A glutamate stands out from a helix otherwise rich in arginine and lysine on the ParE toxin of the Bacillota parDE type II toxin-antitoxin system. Beside it lie the edge of a strand and a nonpolar patch shared with a second helix. The binder is an antibody Fv, and every binding effect described here is a prediction drawn from modeled structures.

Target: MRIEISRQAEKDLAKIEMPIRKRIIKELLDLENSLAGKDIKKLKGEIDRWRLRVGDYHIIMTIDQDKVIILVLHIGHRREIYR

Starting design: VH: QVQLVQSGAEVKKPGSSVKVSCKASGGTLGNYEVGWVRQAPGQGLEWVGSVIPKYGDPNYARKFQGRVTITADKSSNIAYMELTSLRFEDTAVYYCARGIDDDDDDDDDSNAFSMDVWGQGTTVTVSS VL: QSALTQPPSASGSPGQSVTISCTGTYNNKITISNASWYQQHAGKVPKLMIFENDERASGVPDRFSGSKSGNTASLTVSGLQAEDEADYYCSSLDYVELILVFGGGTKLTVL

The predicted pose of the binder on its target:
């Protein structure tokens, strides 16, 4: 799988402090190799939306299996991102 | 409408420091990414680092970590780049630049990393 | 070595099209997701031409177009004119360090 970062997710990353941002990017890079063992959940009520959890942060993404692309839509603290 | 005006050319000796200023007129630095890019004679563009004045936390390219300080004064609309322990290879034109204005987002954090407005450049020559 | 690879030169005749590539490589970094392109005439400051892979900056003619396919961004200049002779740089963000990375630049010659 290839990871792509949306403009909104790019803005979200810029607001996250360096240690956490590095963790998130490392976990996203690991997804290019395998989804196995990752805290990933398909979200209800929305077509093709998935959530990856990294600490207190949630990464909302789409998975296009035909193009082999994971598009990161936005990233935020778990208490605020489902709005 | 926004213009970035940089301080004048500098001739420095190895081991000294230089501080380049970048003043915005006709607009604000505010919440925009303010970056510094250098270009050695006959070479390509190289990112030095940046700051977003609202947050005050700069980001530096690893090559410059420990020798560069990038600051911004939101009230005066001036950004600064200071490079210390100057070497001959630091001879370059140093540009400041501001990130593109993105009005499609209702978020007041227009943190675009595409540099739309550029200063005229400041030539720094390191010579003994 | 630059994490963004461009050919060092490109050329075309007036009226033709030229495509300049920019490939993200190296370092297990996330691939190019949002590329920008800058034009620099000799002795002039850089000018933003394309951002977000395919969006033209204000005042840029529509004969300049950008695209991305996989880990490669492309700038296409159609209907080449003499004034298009310049250096062209791609850039992308390093999402960990929050720094811009530039390609090495491509010198475009109009024959």
């Amino acid at each position: 799988m290839r990871i792509e970062i949306s403009r909104q997710a790019e803005k979200d990353l810029a607001k996250i402090e360096m240690p956490i941002r590095k963790r998130i990017i490392k976990e996203l890079l690991d997804l290019e190799n395998s989804l196995a063992g990752k805290d990933i959940k398909k979200l209800k009520g929305e077509i093709d939306r998935w959530r990856l959890r990294v600490g207190d942060y949630h990464i909302i993404m789409t998975i296009d299996q035909d193009k082999v692309i994971i598009l990161v839509l936005h990233i935020g603290h778990r208490r605020e991102i489902y709005r | 409408q926004v213009q970035l005006v940089q301080s004048g050319a500098e001739v420095k000796k190895p081991g000294s420091s230089v501080k380049v200023s970048c003043k915005a007129s006709g607009g604000t630095l505010g919440n925009y990414e303010v970056g510094w890019v250098r270009q050695a004679p006959g070479q390509g563009l190289e990112w030095v680092g940046s700051v977003i004045p609202k947050y005050g936390d700069p980001n530096y390219a690893r090559k410059f970590q420990g020798r560069v300080t990038i600051t911004a004064d939101k009230s005066s609309n001036i950004a600064y780049m200071e490079l210390t322990s100057l070497r001959f290879e630091d001879t370059a034109v140093y540009y400041c630049a501001r990130g593109i204005d993105d009005d499609d987002d209702d978020d007041d954090d227009s943190n675009a990393f595409s540099m739309d407005v550029w200063g005229q450049g400041t030539t720094v020559t390191v010579s003994s | 070595q630059s994490a963004l690879t461009q050919p060092p030169s490109a050329s075309g005749s007036p009226g033709q099209s030229v495509t300049i590539s920019c490939t993200g490589t190296y370092n297990n970094k996330i691939t190019i997701s949002n590329a920008s392109w800058y034009q620099q005439h000799a002795g002039k400051v850089p000018k933003l031409m394309i951002f977000e892979n395919d969006e033209r900056a204000s005042g840029v003619p529509d004969r300049f177009s950008g695209s991305k396919s996989g880990n490669t961004a492309s700038l296409t200049v159609s209907g080449l004119q003499a004034e298009d002779e310049a250096d062209y740089y791609c850039s992308s963000l390093d999402y960990v360090e929050l720094i811009l990375v530039f390609g090495g630049g491509t010198k475009l010659t109009v024959l």

Binder residues carry H: or L: for the heavy or light chain, while target residues have no prefix. Numbering is sequential along each chain.

The first step is L:I30R, in CDR-L1. Should it be adopted, the target is predicted to be held far more weakly. The isoleucine has no steady contact in the starting design, and the variant yields no reliable pose. The nearby target surface is nonpolar, so a charge is probably hard to accommodate. The starting design remains the running best.

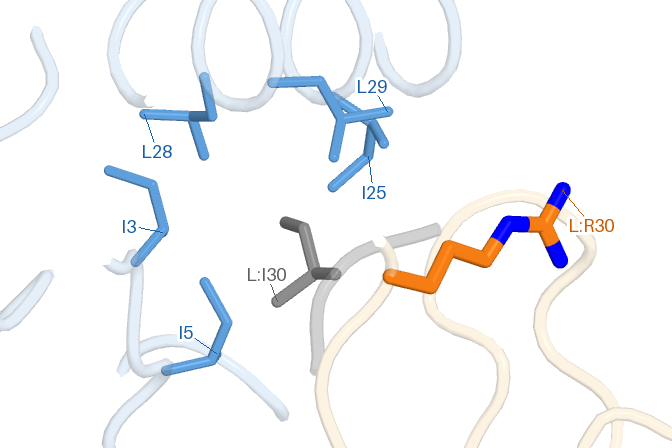
L:I30R laid onto the earlier pose near I3, I5, I25, L28 and L29, with the old side chain gray, the new one orange and target residues blue. The close-ups each come from a single predicted structure, whose polar contacts are dashed; the text goes by what most predictions agree on, which may be fewer bonds.

Next come L:S33Q and L:N34R, also in CDR-L1. Together they are a strongly affinity-enhancing change in the model. The glutamine keeps serine's packing on E4 and I5 and extends its backbone hydrogen bonding from I5 to I3. The arginine retains the bond to the I5 backbone, adds one to that of S6, packs on R7 and forms a salt bridge with E10, the helix glutamate. These gains appear to outweigh losing the L:K68 bridge to E4 and the L:Y95 contact with L13. Both edits are carried forward, with their separate shares unknown.

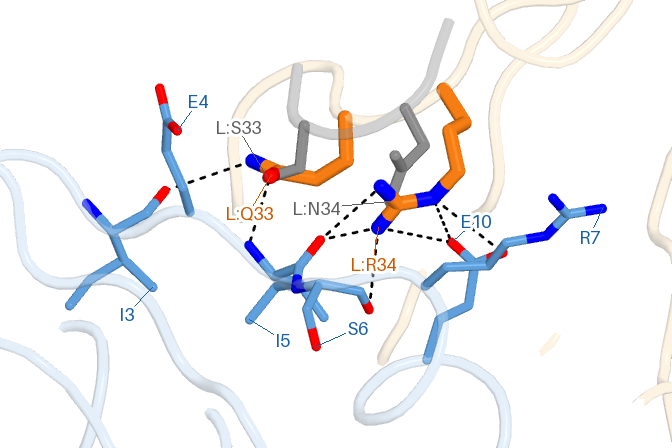
L:S33Q and L:N34R with I3, E4, I5, S6, R7 and E10.

The variant combining H:Y55A, H:A112L and L:V96A is expected to gain affinity. H:55 in CDR-H2 makes no steady contact in either form, and H:L112 in CDR-H3 only grazes A14. In CDR-L3, L:A96 keeps the backbone hydrogen bond to R21 and the packing on I25 but releases K22. That may make room for L:E97, which now forms a salt bridge with K22, although H:R62 brings a like charge close and L:Y95 loses a backbone bond to R21. No single edit can be credited, and all three enter the running best.

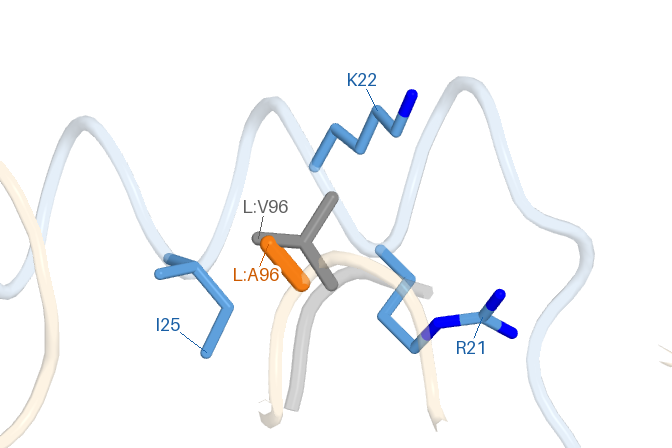
L:V96A with R21, K22 and I25.

With H:L112I, L:I30L and L:L98V, the predicted interaction suffers. L:I30 by now packs on I3, I25 and L29, and leucine adds I5 just as L:Y95 loses it, suggesting competition for that surface. H:I112 packs on R7 instead of brushing A14, while L:V98 still meets A14 and R21. The cost cannot be assigned among these conservative edits, and none is kept.

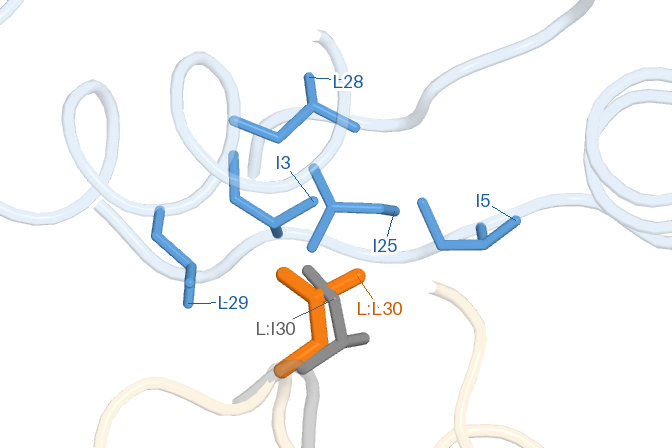
L:I30L with I3, I5, I25, L28 and L29.

Should H:D108E and L:E97R be adopted, the modeled hold on the target will be far weaker. H:D108 has no steady contact, whereas L:E97 pairs with K22. The variant has no trustworthy pose. Placing arginine opposite lysine is the likelier cause, though it is not tested alone, and both edits are dropped.

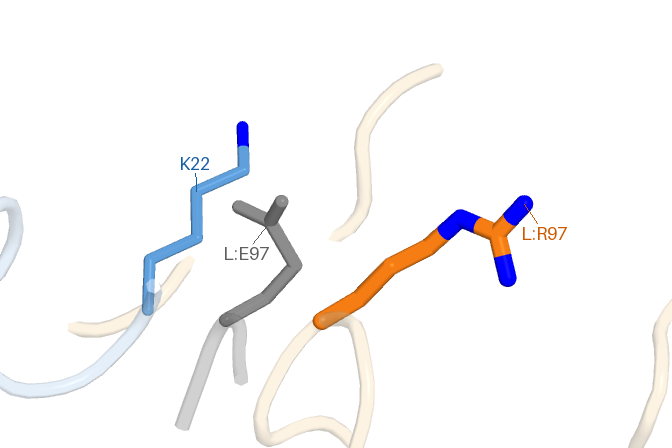
L:E97R with K22.

H:G30Y, in CDR-H1, is computed to be an affinity-reducing change. Neither residue touches the target steadily. Elsewhere H:D102 gains a salt bridge with K11 and H:N111 packs on A14, so the contacts do not explain the decline. The glycine stays.

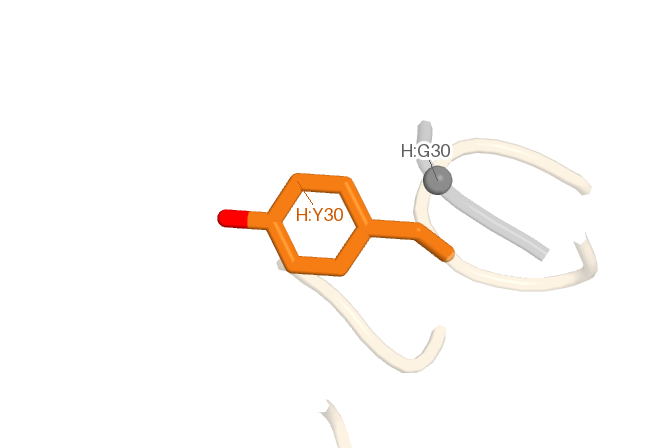
H:G30Y, with no target residue close enough to be drawn.

The L:L98M variant is predicted to gain affinity. Leucine at this CDR-L3 position packs on A14 and R21, and methionine keeps both while also reaching L13. Its longer, unbranched side chain probably fits further into the nonpolar space between the helices. This becomes the running best.

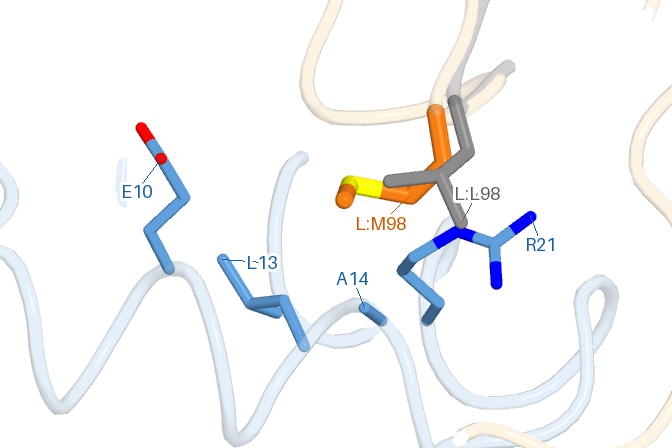
L:L98M with E10, L13, A14 and R21.

Under L:T31P, the modeled interaction is essentially unaffected. Threonine lightly touches R2 and I3, and proline just as lightly touches I3 and E32. This CDR-L1 position seems peripheral, and the threonine is retained.

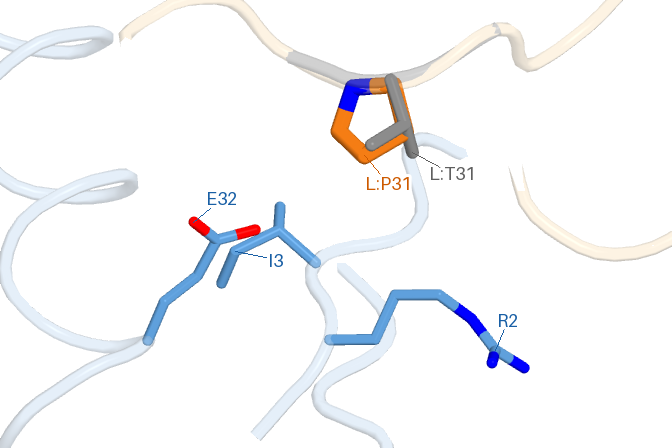
L:T31P with R2, I3 and E32.

Should H:D107S be adopted, the target is expected to be held about equally tightly. The aspartate, part of an acidic run in CDR-H3, only skims K11, and serine makes no steady contact. That particular charge appears to contribute little, and the running best is unchanged.

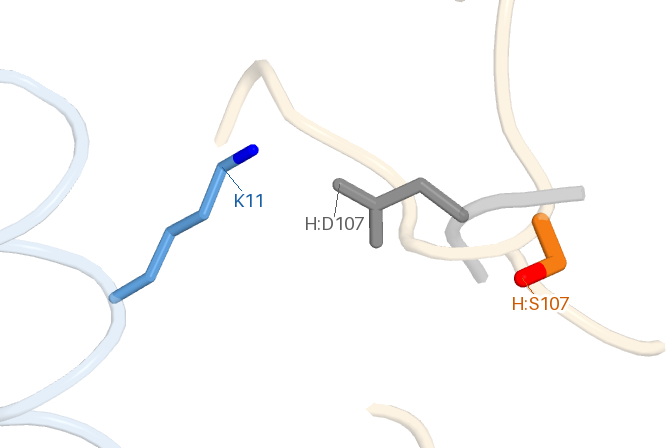
H:D107S with K11.

L:L93F, in CDR-L3, is a strongly affinity-reducing change by prediction. Leucine packs on E10, but phenylalanine has no steady target contact, and L:R34 loses its packing on R7. The rigid ring may not fit the space around E10 and may disturb the arginine. Leucine stays.

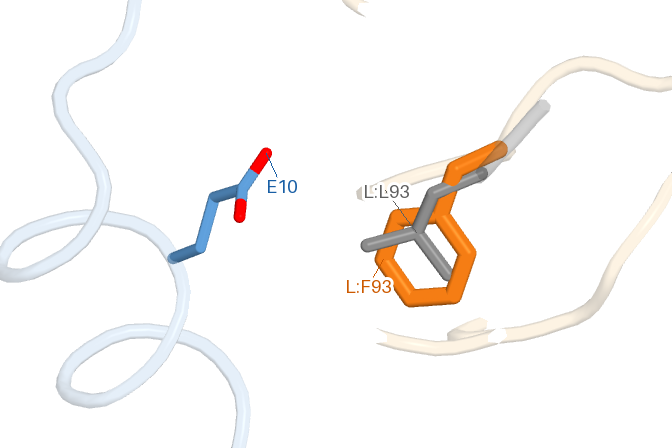
L:L93F with E10.

The variant with H:D109S and L:M98L is predicted to lose affinity. H:D109 no longer has a steady contact in the running best, and serine merely brushes K11. Returning to L:L98 gives up L13, while L:R34 comes off R7 and H:D102 gains a bridge to K11. The result agrees with the earlier advantage of methionine, although the serine may contribute. Neither edit is kept.

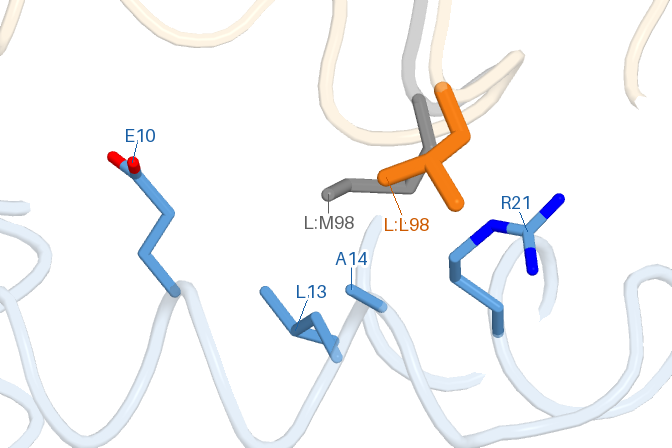
L:M98L with E10, L13, A14 and R21.

With H:F113Y, L:R34N and L:M98L, the computed interaction suffers badly. H:F113 has no steady target contact, but the light-chain edits remove the charge that pairs with E10 and the side chain that reaches L13. Those are plausible causes, though no dependable pose is available to confirm them. All three edits are discarded.

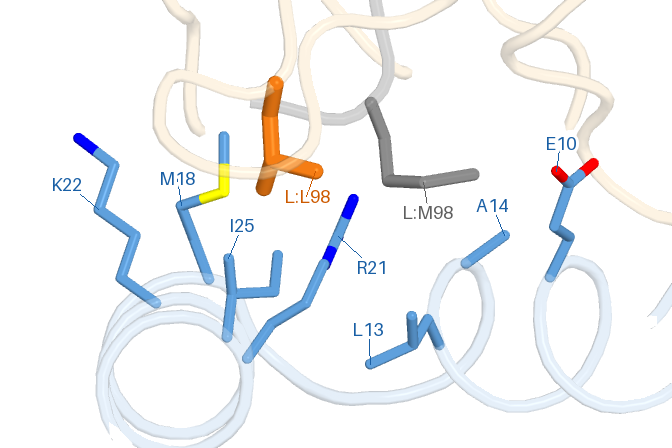
L:M98L with E10, L13, A14, M18, R21, K22 and I25.

Should L:I30F and L:R34L be adopted, the target is predicted to be held much more weakly. Phenylalanine may crowd the patch of I3, I25 and L29, while leucine can supply neither arginine's bridge to E10 nor a side-chain hydrogen bond to the strand. The pose is too uncertain to separate these effects, and the running best stands.

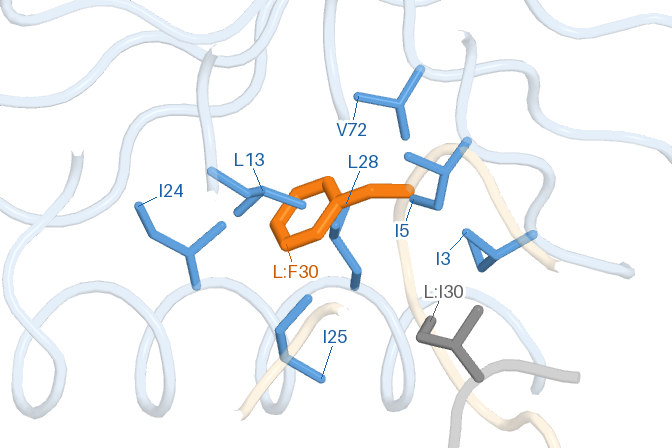
L:I30F laid onto the earlier pose near I3, I5, L13, I24, I25, L28 and V72.

H:L112K, L:E52K and L:Y95N together are a sharply affinity-reducing change in the model. H:L112 at this point grazes K11 and L:E52 in CDR-L2 forms a salt bridge with R7, so both new lysines would face positive charge. Asparagine also removes the L:Y95 ring, which packs on I5, E10 and I25 and hydrogen bonds to E10. No reliable pose emerges, any of the three could be responsible, and none is kept.

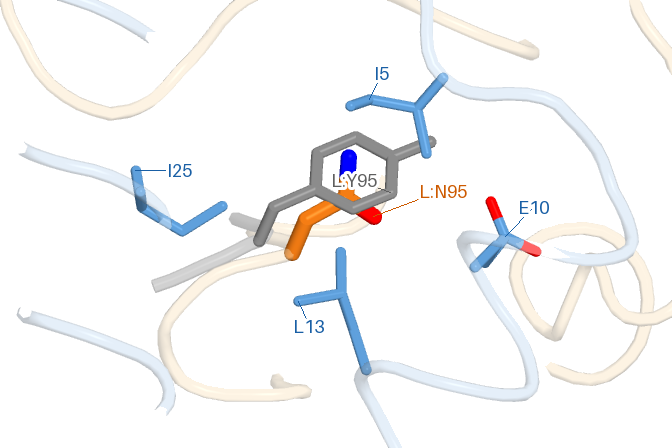
L:Y95N laid onto the earlier pose near I5, E10, L13 and I25.

The L:Y95W variant is expected to lose a great deal of affinity. Tryptophan leaves E10, giving up tyrosine's hydrogen bond, and spreads over I3, I5, I25, L28 and L29. L:I30 loses its hold on I3, I25 and L29, and H:L112 now packs on E10. The larger ring apparently displaces a useful neighbor while sacrificing a polar anchor, so tyrosine stays.

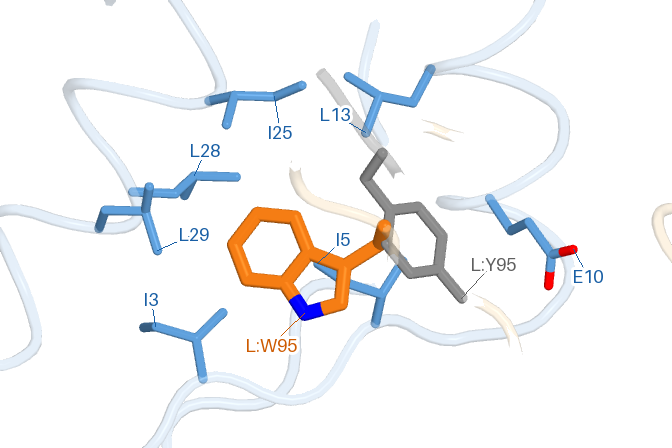
L:Y95W with I3, I5, E10, L13, I25, L28 and L29.

With H:N111D, L:K29Q and L:Y95G, the predicted interaction suffers severely. H:N111 hydrogen bonds to R7, L:K29 only brushes L29, and glycine removes the whole tyrosine side chain. The variant cannot be placed with confidence. Losing the ring and its hydroxyl is a likely cause, in line with the other replacements at L:95, but the accompanying edits may matter too. All are dropped.

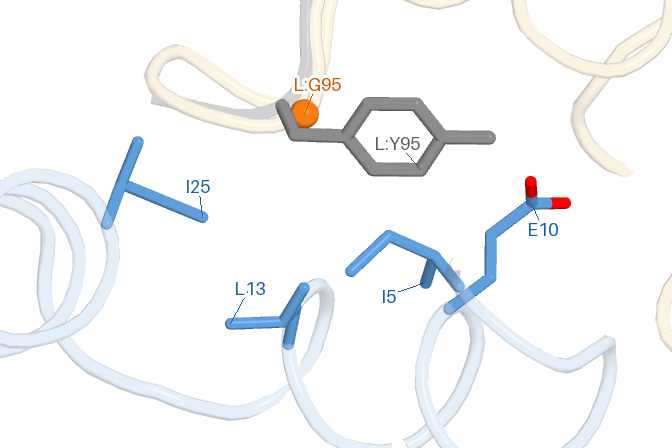
L:Y95G laid onto the earlier pose near I5, E10, L13 and I25.

The best design overall carries L:S33Q, L:N34R, L:V96A, L:L98M, H:Y55A and H:A112L. It has a confidently modeled interface and is predicted to bind far better than the start.

Final design: VH: QVQLVQSGAEVKKPGSSVKVSCKASGGTLGNYEVGWVRQAPGQGLEWVGSVIPKAGDPNYARKFQGRVTITADKSSNIAYMELTSLRFEDTAVYYCARGIDDDDDDDDDSNLFSMDVWGQGTTVTVSS VL: QSALTQPPSASGSPGQSVTISCTGTYNNKITIQRASWYQQHAGKVPKLMIFENDERASGVPDRFSGSKSGNTASLTVSGLQAEDEADYYCSSLDYAEMILVFGGGTKLTVL

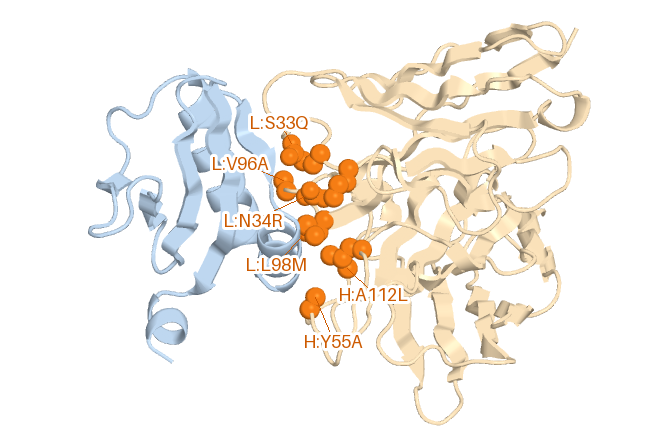
The final complex, with the target pale blue, the binder pale orange and the side chains that differ from the start as orange spheres.

The predictions favor an interface carried mostly by the light chain and centered on E10, with arginine at L:34 for the salt bridge, tyrosine at L:95 for packing and a hydrogen bond, and leucine at L:93 alongside. The strand edge at I3 and I5 suits hydrogen-bonding side chains such as those of L:Q33 and L:R34. The nonpolar surface suits aliphatic residues: isoleucine at L:30, methionine at L:98 and, less certainly, a small alanine at L:96. R7 and K22 are matched by glutamates at L:52 and L:97, with H:N111 also bonding to R7.

The predictions argue against larger rings at L:93 and L:95, a charge at L:30, and probably positive residues facing R7, K11 or K22. L:31 and H:107 tolerate the substitutions tried, but H:30 shows that even a position away from the target can carry a predicted cost.